# Nanobody substitutions against a bacterial thioredoxin

The target is a bacterial thiol reductase thioredoxin: MNRGILYFSAPWCGPCKVMSPLIEQMEKQGKIKVKKINVDYDAQMPQKYSVKSVPTLILTDLDGNEISRKIGNLSEQQIQDFYNG

The starting nanobody, numbered sequentially along its chain, is: QVQLVESGGGSVQAGGSLRLSCAASGVTSSIKRMGWFRQAPGKQREFVAAIIISSGETYYADSVKGRFTITRDNAKNTMYLQMDSLKPEDTAVYYCNAWVPASPNYYQAYWGQGTQVTVSS

All structures and binding outcomes here are computed predictions, not laboratory measurements.

## Round 1: Q108E

What does Q108E, in the nanobody's CDR3, do to the starting baseline?

Predicted binding is essentially unchanged, and the baseline stays. Q108 hydrogen-bonds to the target's S53 and K52 backbone, whereas glutamate only grazes them. Those bonds appear dispensable, or their loss is offset.

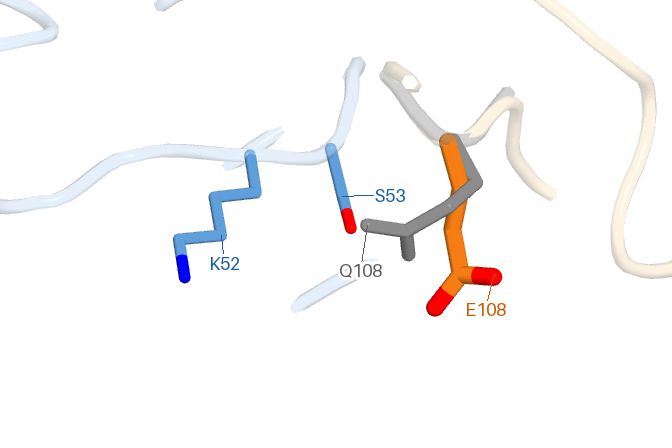
Q108E beside target K52 and S53, with the old side chain gray, the new one orange and target residues blue. The close-ups each come from a single predicted structure, whose polar contacts are dashed; the text follows the consensus of the predictions, so the two can differ.

## Round 2: Y106D

How does the CDR3 substitution Y106D fare?

It ranks worse and is dropped. Tyrosine rests against target S53 and I71, but aspartate keeps only I71, and nearby Q108 loses its hydrogen bonds. A small, charged group probably covers this partly nonpolar patch poorly.

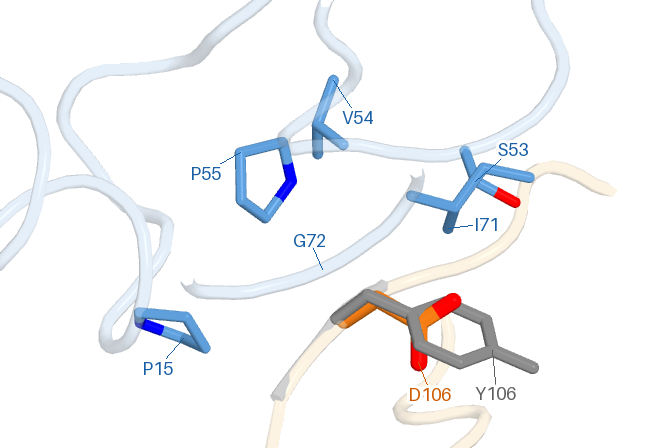
Y106D with target P15, S53, V54, P55, I71 and G72.

## Round 3: Y59V and W99M

What happens when Y59V in CDR2 accompanies W99M in CDR3?

Predicted binding is sharply reduced, so neither is kept. W99 spans target W12, V39, K52, S53 and V54, while methionine holds only W12. Valine also nearly loses Y59's contact with target Y41. Losing the broad tryptophan ring may matter most, but the two effects cannot be separated.

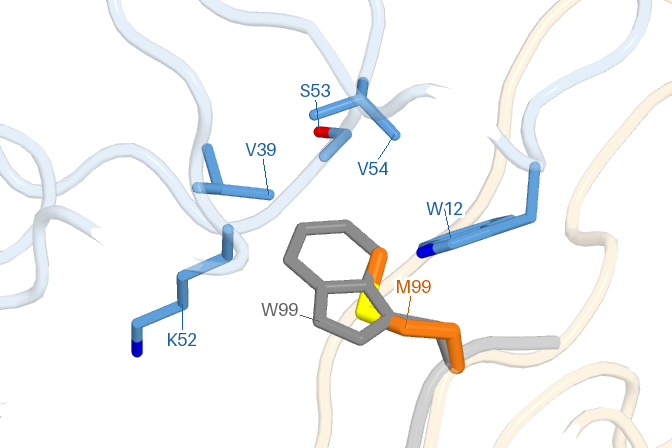
W99M with target W12, V39, K52, S53 and V54.

## Round 4: R33Y

What is the effect of R33Y in CDR1?

It is predicted to destabilize the complex and is discarded. Arginine lies against target W12 and grips D40 through a salt bridge and a hydrogen bond to its backbone. Tyrosine retains only W12, suggesting that the positive charge matters.

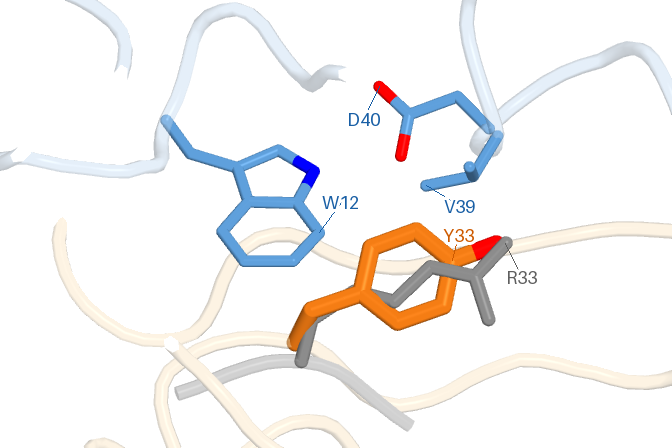
R33Y with target W12, V39 and D40.

## Round 5: Y59F and N105H

How does Y59F in CDR2 with N105H in CDR3 compare with the baseline?

The pair is predicted to be harmless but no better, and is not adopted. Phenylalanine only brushes target Y41, where tyrosine packed. Histidine preserves the backbone-to-backbone hydrogen bond with target N73 and adds another bond to that residue. The effects may be small or may cancel.

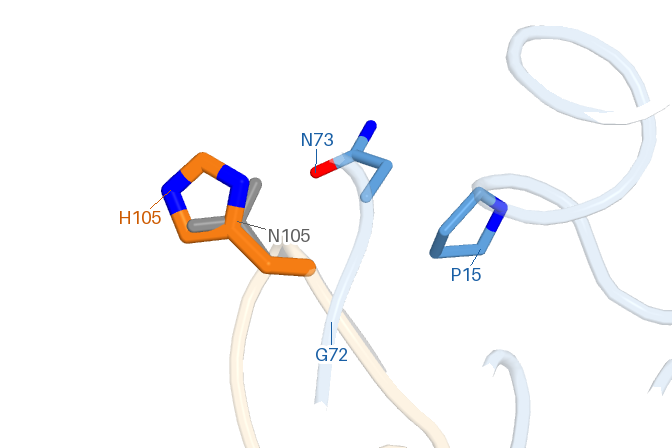
N105H with target P15, G72 and N73.

## Round 6: P104K and Y106G

What follows from combining P104K and Y106G in CDR3?

The design comes out behind in the prediction, leaving the baseline in place. Glycine gives up tyrosine's packing against target S53 and I71, while lysine, like the proline before it, makes only glancing contact. N105 also loses its backbone bond to target N73. Removing proline and adding glycine could both loosen the loop.

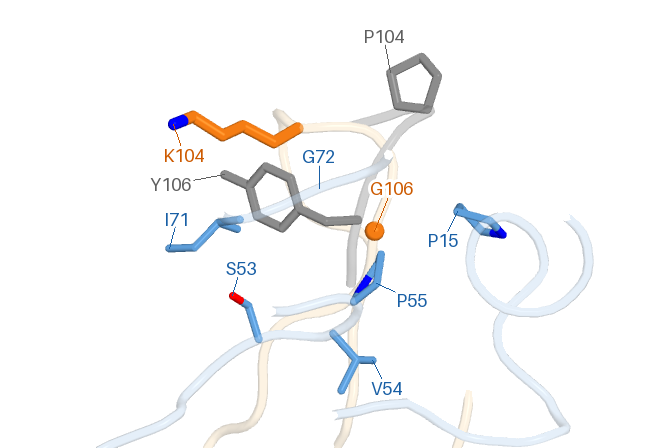
Y106G and P104K with target P15, S53, V54, P55, I71 and G72.

## Round 7: S30L and Y107L

Where does S30L in CDR1 plus Y107L in CDR3 rank?

It ranks better, and both substitutions enter the baseline. Leucine at 107 keeps tyrosine's packing against target W12, C13 and P15 and its backbone bond to V54. Neither residue at 30 steadily touches the target. Leucine may fit the nonpolar patch more comfortably, but the contacts do not explain the gain or show which substitution supplies it.

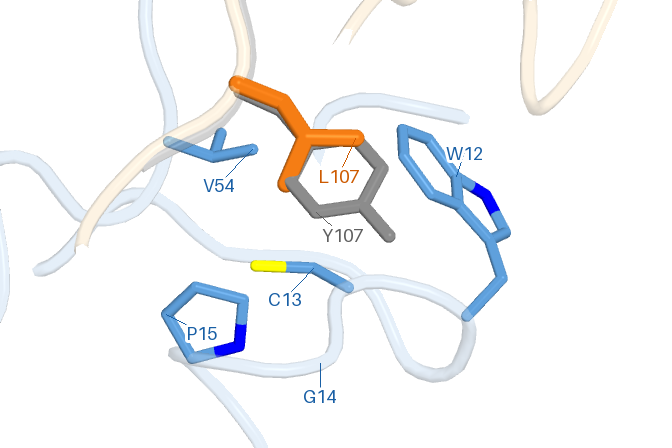
Y107L with target W12, C13, G14, P15 and V54.

## Round 8: I52V and S103T

How does this baseline respond to I52V in CDR2 and S103T in CDR3?

Predicted binding is reduced, and both are set aside. Valine, one carbon smaller, loses isoleucine's contact with target W12. Position 103 has no lasting target contact either way, so shorter reach at 52 is the likelier cause, though it is not tested alone.

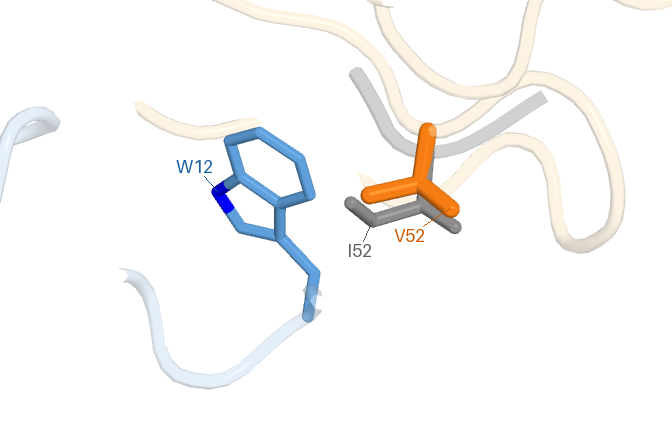
I52V with target W12.

## Round 9: Q108V

What does valine do in place of the nanobody's Q108?

Predicted binding stays about level, so the baseline stands. Valine gives up glutamine's hydrogen bonds to target K52 and S53, while the nanobody's Y59 gains contacts with target D40 and Y41. Again, the glutamine seems replaceable.

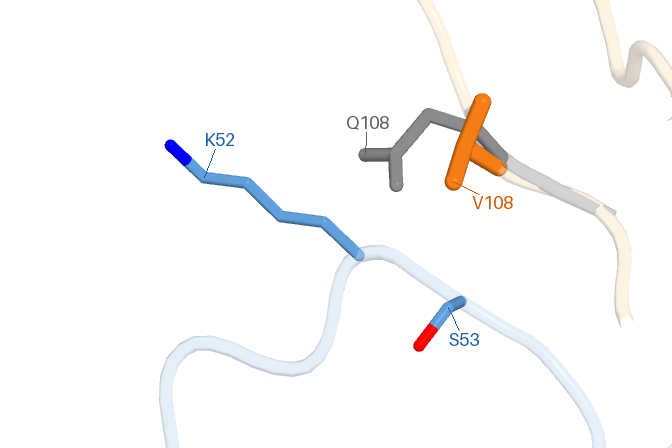
Q108V with target K52 and S53.

## Round 10: R33V and N105L

What results from R33V in CDR1 together with N105L in CDR3?

The pair is predicted to be very harmful and is rejected. Valine still touches target W12 but loses the D40 salt bridge. Leucine keeps the backbone bond to target N73 and adds packing against G72. Round 4 points toward the lost arginine, although N105L may contribute.

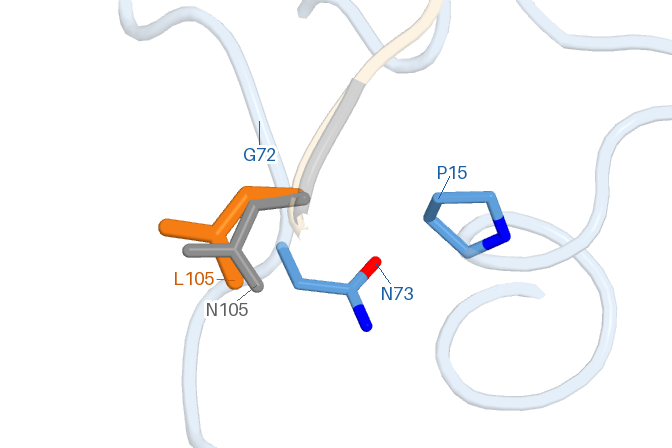
N105L with target P15, G72 and N73.

## Round 11: L107Q

How does L107Q in CDR3 turn out?

It ranks far worse, and leucine stays. Glutamine keeps the backbone bond to target V54 and packs against W12, C13 and V54, but loses P15. Its polar amide is probably poorly satisfied among these nonpolar neighbors.

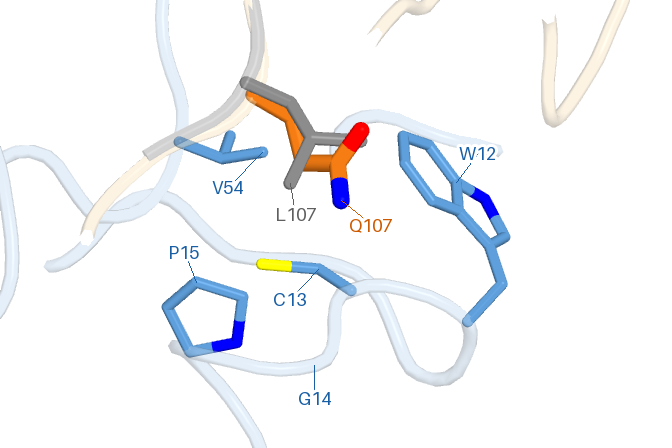
L107Q with target W12, C13, G14, P15 and V54.

## Round 12: K32E

What does reversing a CDR1 charge with K32E do?

Predicted binding is much the same, and the substitution is not retained. Lysine has no persistent target contact, and glutamate only skims target W12. The nanobody's Y59 gains contacts with target D40 and Y41, without evident benefit. Charge seems to matter little at this peripheral position.

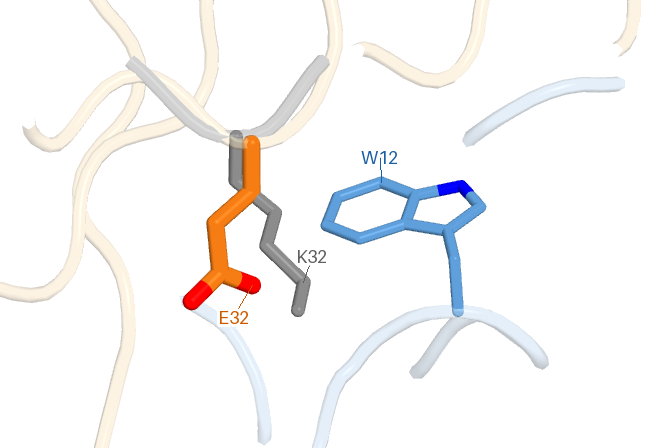
K32E with target W12.

## Round 13: L107H

How does histidine compare with the nanobody's L107?

It comes out behind in the prediction and is not kept. Histidine preserves the packing against target W12, C13 and P15 and the backbone bond to V54, so lost contacts are not the explanation. As with glutamine, burying a polar group may be the cost.

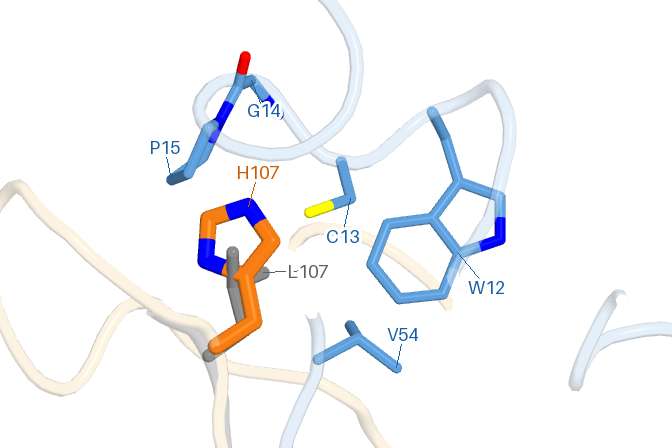
L107H with target W12, C13, G14, P15 and V54.

## Round 14: R33Y and Q108T

What happens when R33Y in CDR1 is paired with Q108T in CDR3?

The combination is predicted to destabilize the complex, so the baseline holds. Tyrosine touches target W12 and D40 but cannot form the salt bridge. Threonine loses glutamine's hydrogen bonds to target K52 and S53. Since R33Y alone ranked worse earlier, it is the stronger suspect.

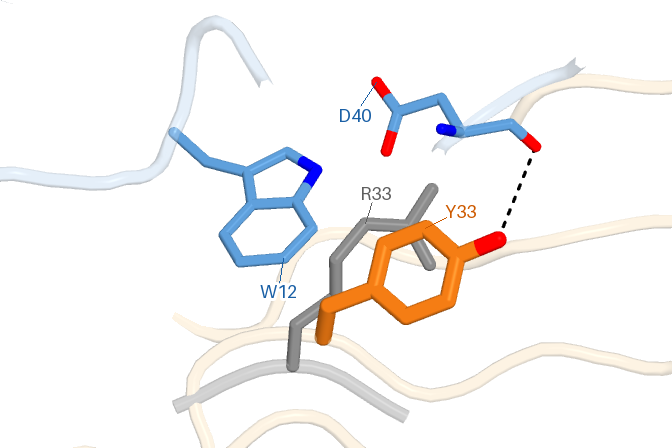
R33Y with target W12 and D40.

## Round 15: I52M

What is the effect of I52M in CDR2?

It is predicted to be helpful and joins the baseline. Methionine packs against target W12, as isoleucine did. Elsewhere, the nanobody's Q39 regains a hydrogen bond to target Q47, while L107 loses W12. The longer, flexible side chain may settle better against the tryptophan, though the contacts alone do not establish this.

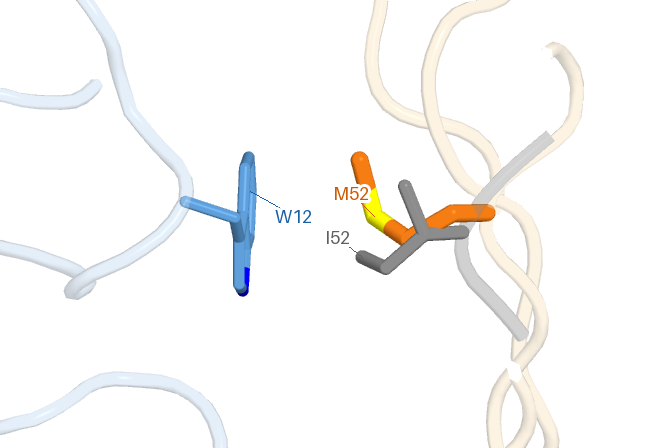
I52M with target W12.

## Round 16: Q108E

How does Q108E fare in a baseline carrying S30L, I52M and Y107L?

Predicted binding is improved, and the substitution is kept. Glutamate again trades glutamine's hydrogen bonds for light contact with target K52 and S53. The nanobody's F37 gains target D40 and Y106 gains G72, while L107 loses C13. Attraction to the positive K52 is plausible, but no salt bridge appears. The contrast with round 1 suggests that the benefit depends on the other substitutions.

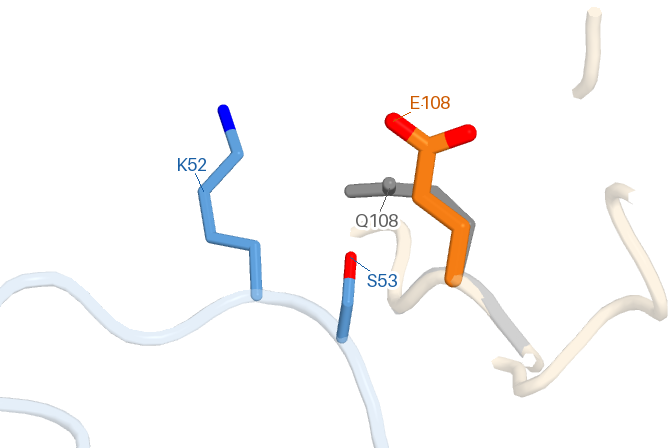
Q108E with target K52 and S53.

## The resulting design

The best design carries S30L, I52M, Y107L and Q108E. It ranks far better than the start, and its interface is predicted with confidence.

Its sequence is: QVQLVESGGGSVQAGGSLRLSCAASGVTSLIKRMGWFRQAPGKQREFVAAIMISSGETYYADSVKGRFTITRDNAKNTMYLQMDSLKPEDTAVYYCNAWVPASPNYLEAYWGQGTQVTVSS

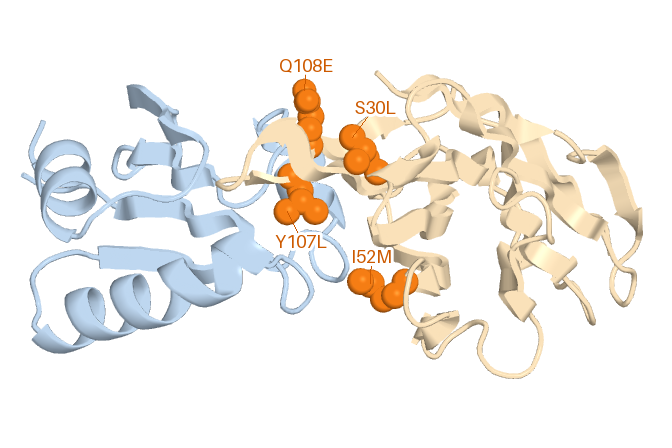
The whole complex, with the target pale blue, the nanobody pale orange and side chains that differ from the start as orange spheres.

## What this target wants from a binder

The predictions favor surrounding the target's W12 with the nanobody's R33, M52 and W99. Arginine at 33 also pairs with target D40, position 52 appears to need a hydrophobic side chain with enough reach, and tryptophan at 99 offers a broad packing surface.

In CDR3, they favor tyrosine at 106 against target I71 and leucine at 107 against target P15. Backbone bonds from 105, 107 and 109 hold the loop to target N73, V54 and K52, respectively. Position 108 is more permissive, with glutamate preferred in the improved background. Framework residues F37, Q39, Q44, R45 and F47 meet the target between D40 and Q47, but none was varied.

The predictions argue against losing the arginine at 33, or placing glutamine or histidine at 107 or aspartate at 106. Shrinking 52 or 99 also looks unfavorable, though that evidence comes only from paired substitutions.